# Phage protein and a 67-residue minibinder: a case study in molecular recognition

The target is a phage protein (the sequence shown may be one domain of it).

Target sequence: MKKLNINSTVQIPATKDVLTFLRSENTQFWHDYIQENKNNPDVVAFAKKRIEEYKDPEIKDGMITMQLWVAMNTFGPAMSLGVIPLFTNILINEKDLK

Starting binder sequence: SRVTIRNAEDAPDNGPPGTLVLRKNSASLYLPNGEVIVAESDDDDDDPELLLAAIFRAFGRFARRRR

Co-folded model of the target and the binder:
């Protein structure tokens, strides 16, 4: 039995599928924000700028680092039963396993 | 092979809130509100890749940002 605090960081493979998913999730958020505020031109302009300015997360040694709870919250909805997972492995710092 | 997800009414009270507990064929997430969500494999030879996906699927709806 091993215990891991979900605030601990993990490393996620920075594959094309993972990066494409992250970009799509970010842009969908701003598209939804535009729809919710479509009658406010300043909000729409701001959100469109955020879509244009999207940058991939920092990648080190082919991996993206984030907190475990963030990873579960971000990727969990995309890991439906019967669908090929976005990734099949993560790296955990052994010092964080107790 | 199947992975089962359930609330564990009688799960051991031995995990701090915000902790993922990993075992050979199961994982338990101890939520801040005292609930425990359990992902279990019902086959000892289950593919560990499927268990990882089930963990993320089950726990993504319940995991919350911690301060």
């Amino acid at each position: 039995m091993k215990k891991l605090n979900i605030n601990s960081t993990v490393q996620i493979p920075a594959t094309k599928d993972v990066l494409t998913f992250l970009r799509s999730e970010n842009t969908q958020f701003w598209h939804d924000y535009i729809q919710e505020n479509k009658n406010n031109p300043d909000v729409v302009a701001f959100a469109k700028k955020r879509i244009e300015e999207y940058k991939d997360p920092e990648i080190k040694d082919g991996m993206i680092t984030m907190q475990l709870w963030v990873a579960m919250n971000t990727f969990g909805p995309a890991m439906s039963l019967g669908v090929i997972p976005l990734f099949t492995n993560i790296l955990i710092n052994e010092k964080d396993l107790k | 092979s199947r992975v089962t997800i359930r609330n564990a009414e009688d799960a051991p009270d031995n995990g701090p809130p915000g902790t993922l507990v990993l075992r050979k064929n199961s994982a338990s997430l101890y939520l801040p509100n005292g609930e425990v969500i359990v992902a279990e494999s019902d086959d000892d030879d289950d593919d560990p890749e499927l268990l990882l996906a089930a963990i993320f699927r089950a726990f993504g709806r319940f995991a919350r940002r911690r301060r």

The structures and the effects described here were all computed, the effects by scoring predicted binding interfaces; nothing was measured, so whether any of these designs really binds is unknown.

## 1. L22P + F56P

The first trial changed two residues of the parent, the best design so far and here the starting one: L22P in a binder strand and F56P in its helix. The pair was predicted to impair binding, and the parent stayed. L22 had paired backbone to backbone with target K2, while F56 had lain against target L68, A71, M72, M79, F87 and I90. With both prolines the model gave no dependable placement. Proline lacks the backbone N–H that strands and helices use, which probably hurt, though the two changes cannot be separated.

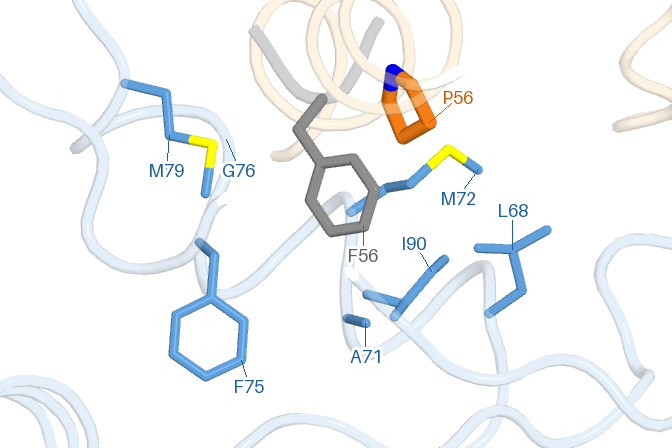
Binder change F56P laid onto the parent's pose, with the old side chain gray, the new one orange and target residues including L68, A71, M72 and M79 blue. The close-ups each come from a single predicted structure, whose polar contacts are dashed; the discussion ignores those that don't recur across predictions.

## 2. G18L + L20D + L22E + E49T

Three changes fell in the strand (G18L, L20D, L22E) and one in the helix (E49T). Together they underperformed the parent in silico. In the parent, the backbones of G18, L20 and L22 hydrogen-bonded with those of target I6, L4 and K2, L20 also touched target L68, and E49 touched target T88. None of this could be placed reliably afterward. A likely contributor is the charge of D20, poorly suited to a leucine neighbor.

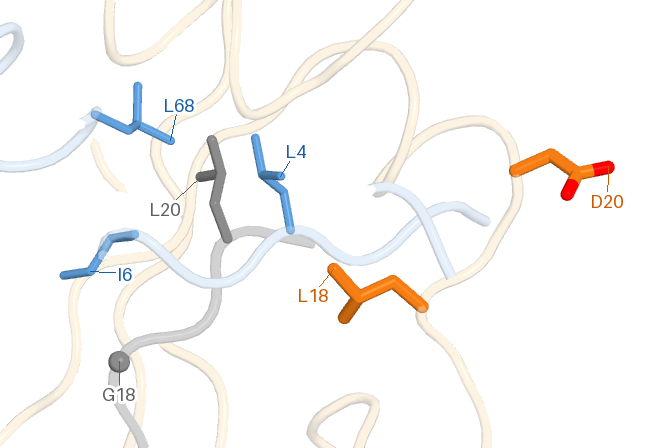
Binder changes L20D and G18L laid onto the parent's pose, near target L4, I6 and L68.

## 3. E49K + A53P

Both changes lay in the helix, and the pair came out ahead of the parent in the prediction, so it was carried forward. K49 made only slight contact with target T88, which E49 had touched more fully. P53 kept A53's contacts with target M79 and P85. Elsewhere, binder L29 gained target M72 and L52 gained target F87. Those added hydrophobic contacts may explain the gain, but neither change was tested alone.

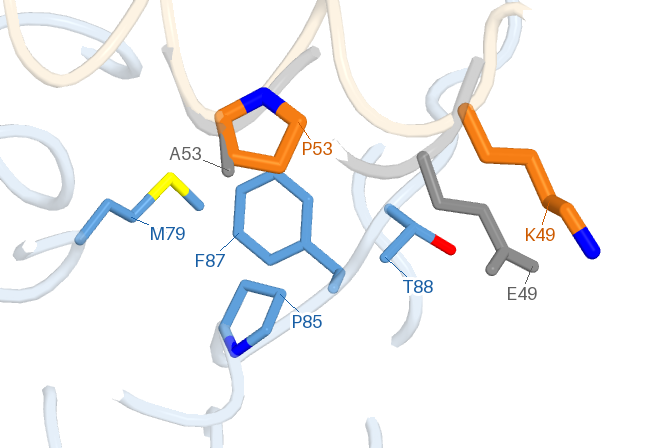
Binder changes A53P and E49K, near target M79, P85, F87 and T88.

## 4. L22W + P53W

This trial put tryptophan at one strand and one helix position. The predicted effect was negative, and the parent stayed. W22 kept the backbone pairing with target K2. W53 still touched target M79 but exchanged P85 for T88. Binder L20 no longer touched target L68, and L52 lost F87 and T88. The bulk of tryptophan may have disturbed these neighbors; which of the two did so is unresolved.

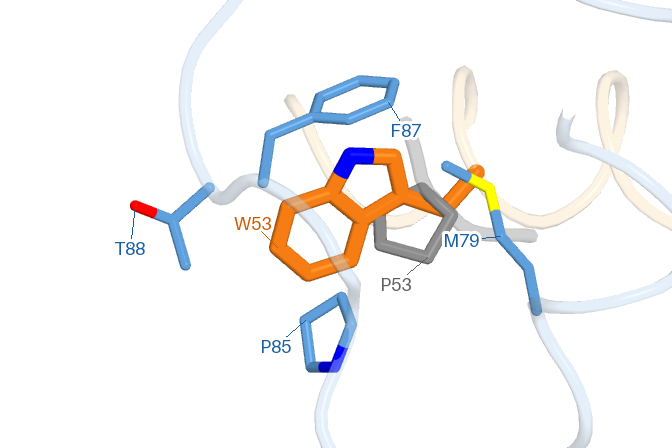
Binder change P53W, near target M79, P85, F87 and T88.

## 5. N14L + L20V + L22F

One loop change, N14L, joined two strand changes, L20V and L22F. The trio was predicted to bind less well than the parent and was dropped. The backbone of N14 had hydrogen-bonded to target K3; L20 and L22 had paired with target L4 and K2, and L20 had also met L68. No trustworthy arrangement replaced these contacts. All three new side chains are hydrophobic, so polarity offers no explanation, and the cause stays open.

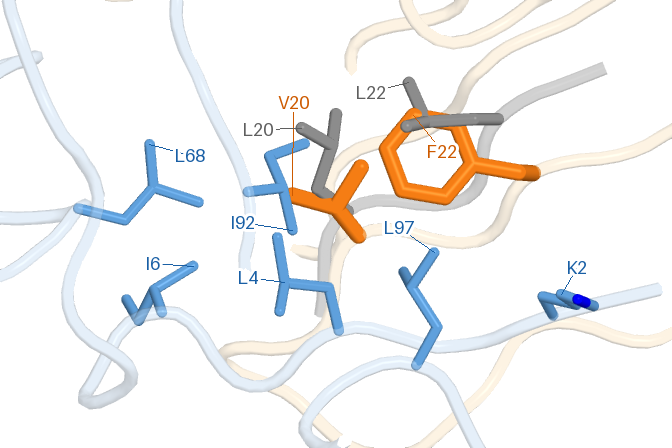
Binder changes L22F and L20V, near target K2, L4, I6 and L68.

## 6. K49G + L52V

Two helix residues were trimmed, and the result trailed the parent in silico. V52 retained all of L52's partners, target F87, T88, N89 and I90, and G49 touched T88 as faintly as K49 had. The binder nevertheless shifted: P53 gained T88 and F56 gained I90, while L20 lost L68, L29 lost M72 and F59 lost N73. Valine's smaller size may have loosened the fit, although glycine in a helix could equally have contributed.

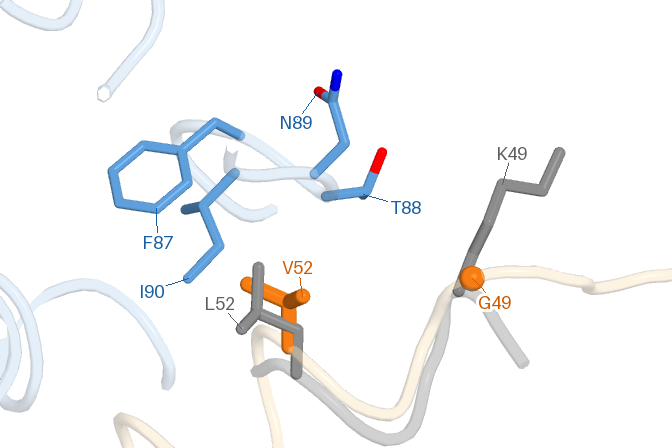
Binder changes L52V and K49G, near target F87, T88, N89 and I90.

## 7. S28T + G60A

S28T lay in a strand and G60A in the helix. The pair was predicted to improve binding and became the new parent. Residue 28 had no steady target contact before or after. G60 had only grazed target M72, whereas A60 rested against target G76 and P77. Alanine's small apolar methyl group plausibly suited that surface, though S28T may have helped in ways the contacts do not show.

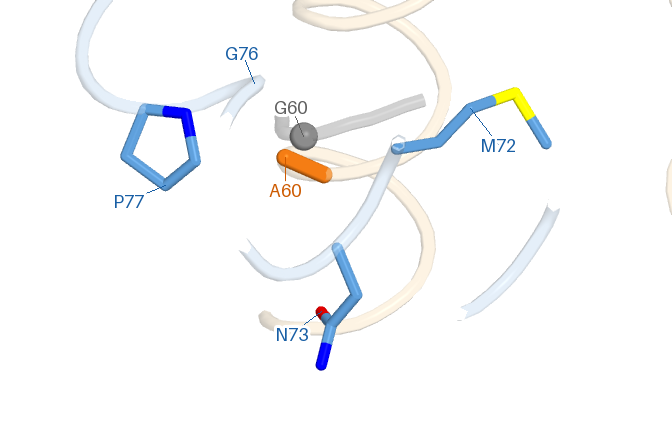
Binder change G60A, near target M72, N73, G76 and P77.

## 8. L52D + F59H

Both changes replaced hydrophobic helix residues with more polar ones, and the predicted effect was strongly negative. The parent stayed. L52 had covered target F87, T88, N89 and I90; F59 had covered target W69, M72 and N73. The double variant had no reliable binding arrangement. Putting a charged aspartate beside F87 and I90 was probably costly, but the share due to H59 is unknown.

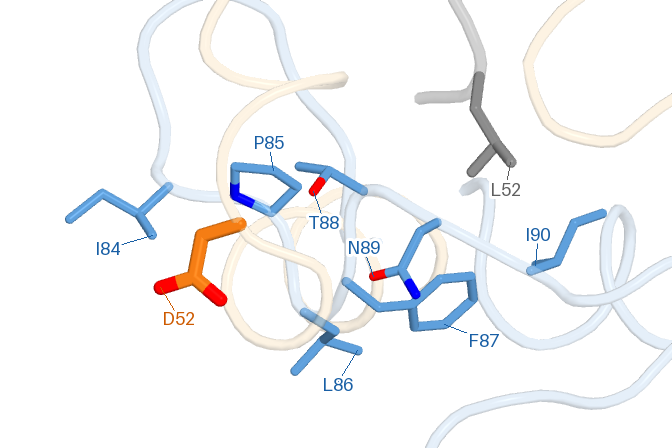
Binder change L52D laid onto the parent's pose, near target F87, T88, N89 and I90.

## 9. L20Q + F56Y + A63N + R64I

One strand change, L20Q, came with three in the helix: F56Y, A63N and R64I. The set fell far behind the parent in the prediction. L20 had met target L68 as well as pairing with L4, and F56 had sat among target L68, A71, M72, F75, M79 and F87. A63 had brushed N73, and R64 had touched P77. No settled pose survived. Added polarity at 20 and 56 may have weakened hydrophobic packing, but four changes obscure the cause.

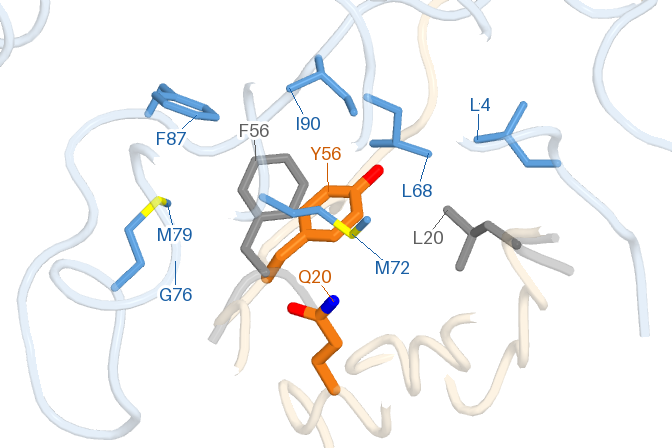
Binder changes F56Y and L20Q, near target L4, L68, M72, M79 and F87.

## 10. L29M + F56L

A strand change, L29M, accompanied a helix change, F56L. Although both kept the side chains hydrophobic, the pair was predicted to bind far worse than the parent. L29 had touched target M72, and F56 had reached L68, A71, M72, F75, M79 and F87. Neither new residue could be placed with confidence. Leucine lacks phenylalanine's aromatic ring and may have filled the site poorly, with L29M a possible accomplice.

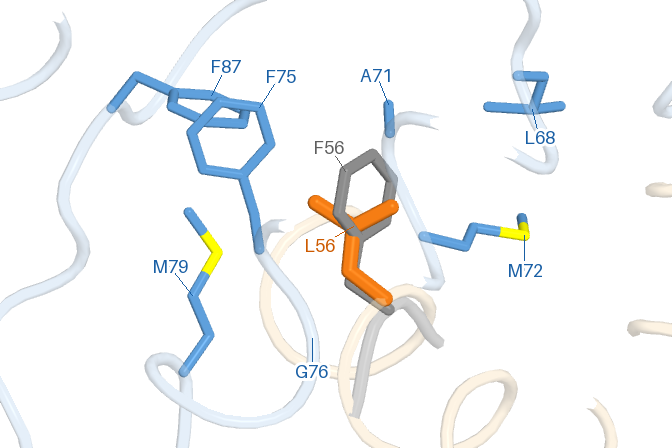
Binder change F56L, near target L68, A71, M72, F75, M79 and F87.

## 11. F56R + F59L

Here both helix phenylalanines were replaced, one by arginine and one by leucine. The double change greatly underperformed the parent in silico. F56 had its broad hydrophobic contacts with target L68, A71, M72, F75, M79 and F87, while F59 had touched W69, M72 and N73. The predicted interface did not hold together. A positive charge at 56 was probably unwelcome among those residues, though F59L was altered too.

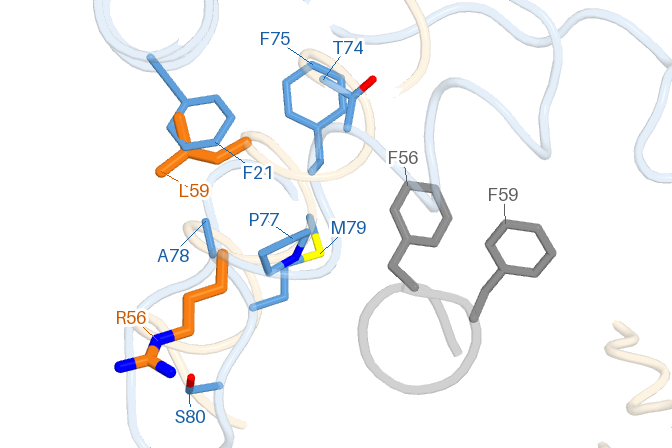
Binder changes F56R and F59L laid onto the parent's pose, near target F75, P77, M79 and S80.

## 12. P12D + K49D + L52S

A loop change, P12D, joined two in the helix, K49D and L52S. The predicted effect was negative and large, leaving the parent in place. P12 had no steady target contact, K49 had touched target T88, and L52 had covered F87, T88, N89 and I90. No dependable contacts remained. The small, polar serine likely gave up hydrophobic packing at 52, but the two new aspartates may have mattered as well.

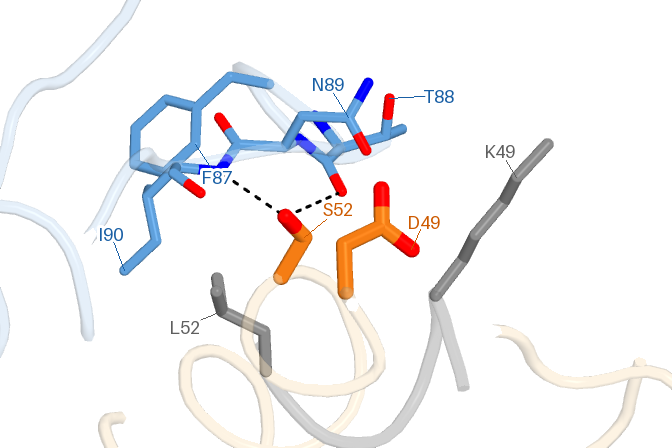
Binder changes L52S and K49D, near target F87, T88, N89 and I90.

## 13. G15A + D45E + P48A + K49E

One loop change, G15A, and three helix changes, D45E, P48A and K49E, outperformed the parent in silico and were carried forward. Residues 15, 45 and 48 had no steady target contact in either design. At 49, glutamate touched target T88 more lightly than lysine had. The contacts therefore do not explain the gain, and no single change can claim it.

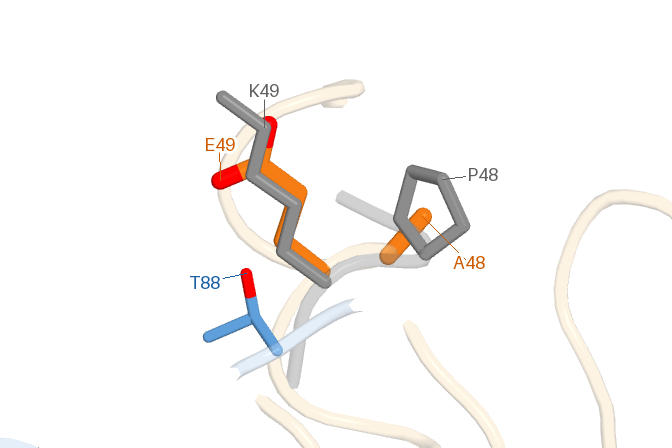
Binder changes K49E and P48A, near target T88.

## 14. F59L + A60N

Two adjacent helix residues changed, and the prediction placed the result far behind the parent. F59 had touched target W69, M72 and N73; A60 had rested on G76 and P77. Neither replacement had a reliable position. Losing the aromatic ring at 59 and adding a polar amide at 60 may each have weakened packing, but the trial cannot divide the blame.

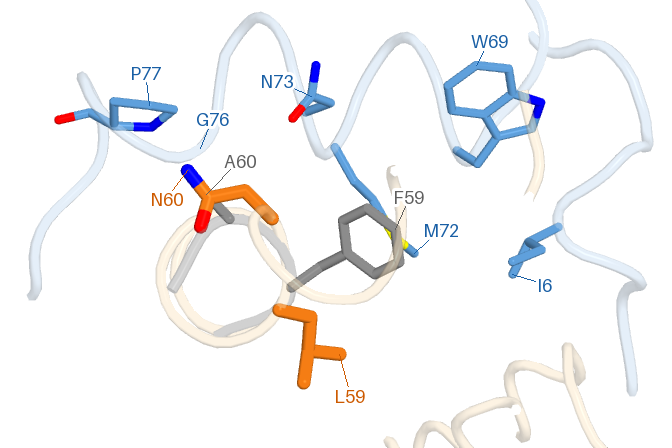
Binder changes F59L and A60N, near target W69, M72, N73, G76 and P77.

## 15. G18S + L22V + F59Y + A63V

Two strand changes, G18S and L22V, were combined with two in the helix, F59Y and A63V. The set was predicted to impair binding, though less severely than the previous trial's pair. Backbone pairing with target I6 and K2 persisted, and S18 added side-chain contact with I6. Y59 kept M72 and N73 but lost W69; V63 still only brushed N73, and P53 gained T88. The lost W69 contact may have mattered.

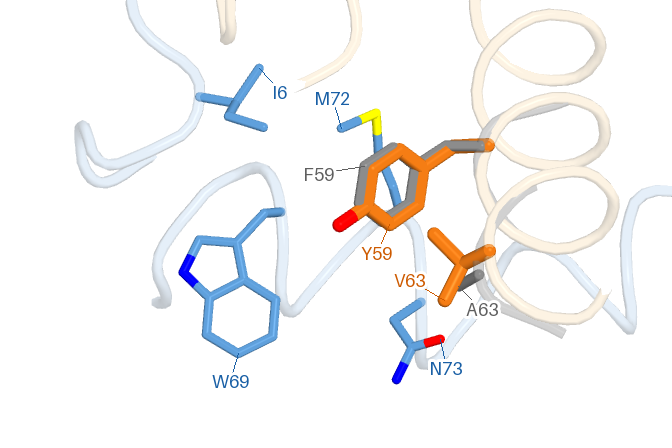
Binder changes F59Y and A63V, near target I6, W69, M72 and N73.

## 16. F56Y + R64H

Both changes were in the helix, and the pair came out far behind the parent in the prediction. F56 had touched target L68, A71, M72, F75, M79 and F87, and R64 had touched P77. The model found no convincing pose for the variant. Tyrosine keeps the ring but adds a polar hydroxyl, which may not have suited this hydrophobic site; R64H remains a possible cause.

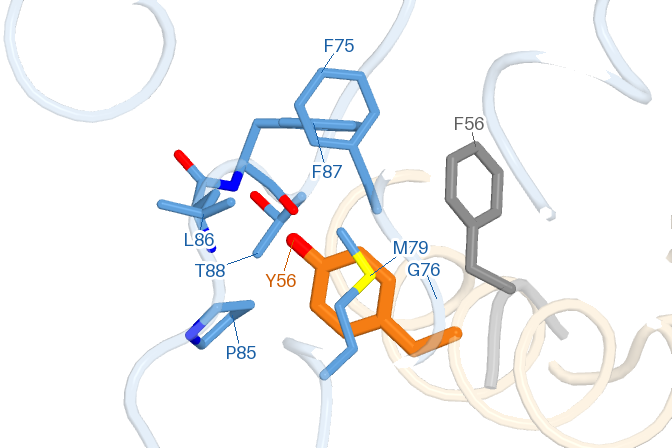
Binder change F56Y laid onto the parent's pose, near target F75, M79, F87 and T88.

## 17. K24P + A63M + R66F

K24P lay in a loop, A63M and R66F in the helix. The trio was predicted to improve binding and became the parent. Residues 24 and 66 had no steady target contact before or after, but M63 rested against target N73, which A63 had only grazed. P53 gained T88, while L52 lost F87 and T88. Methionine's longer side chain may have helped, with the other two contributions unresolved.

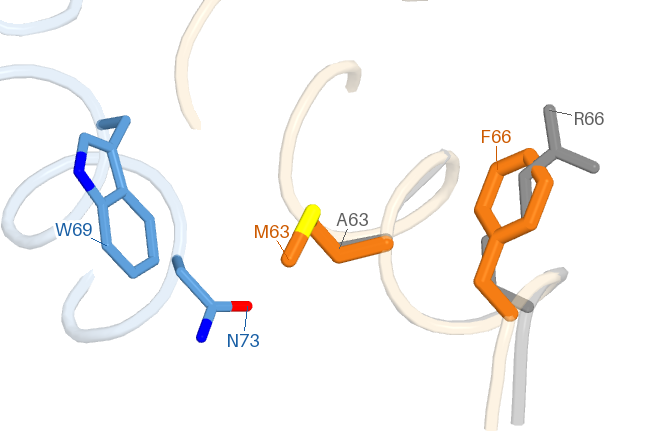
Binder changes A63M and R66F, near target W69 and N73.

## 18. P32D + F59N

The last trial paired a loop change, P32D, with a helix change, F59N. The predicted effect was strongly negative, so the parent stayed. P32 had touched target I6, and F59 had met I6, W69, M72 and N73. No secure placement remained for either new residue. Both changes put polar groups where hydrophobic ones had been, a probable reason for the loss.

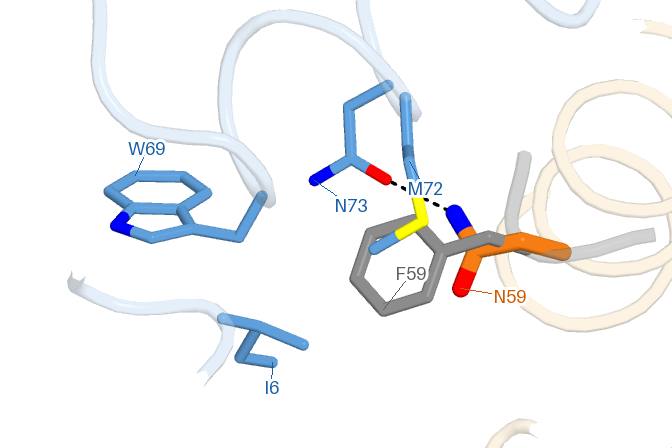
Binder change F59N, near target I6, W69, M72 and N73.

## The best design

The overall best was the design from Trial 17, predicted to be far better than the starting one, with a confidently modelled interface.

Final binder sequence: SRVTIRNAEDAPDNAPPGTLVLRPNSATLYLPNGEVIVAESDDDEDDAELLLPAIFRAFARFMRRFR

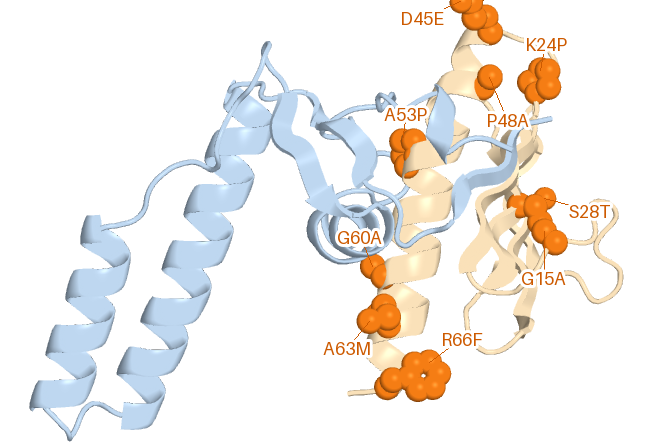
The whole final complex, with the target pale blue, the binder pale orange and the side chains that differ from the start shown as orange spheres.

## What this target wants from a binder

The predictions favor a hydrophobic helix face set against the target, beside a strand that pairs with it. F56 is the broadest contact, spanning target L68, A71, M72, F75, M79 and F87. Proline, tyrosine, leucine and arginine all accompanied losses there, so phenylalanine is the safest choice. F59 likewise favors phenylalanine: histidine, leucine, tyrosine and asparagine all appeared in losing sets. At 52, leucine is favored over valine, serine or aspartate. Each of these positions was tested only alongside other changes, so the lessons are strong hints rather than proofs.

In the strand, the backbones of G18, L20 and L22 pair with target I6, L4 and K2. Keeping leucine at 20 and 22 and glycine at 18 is the cautious course, since no replacement tried there came out ahead.

Around the helix core, proline at 53, alanine at 60 and methionine at 63 arrived in improving sets. Position 49 is less settled, as both lysine and glutamate appeared in gains. Above all, the predictions advise against placing charged or strongly polar side chains at 52, 56 and 59.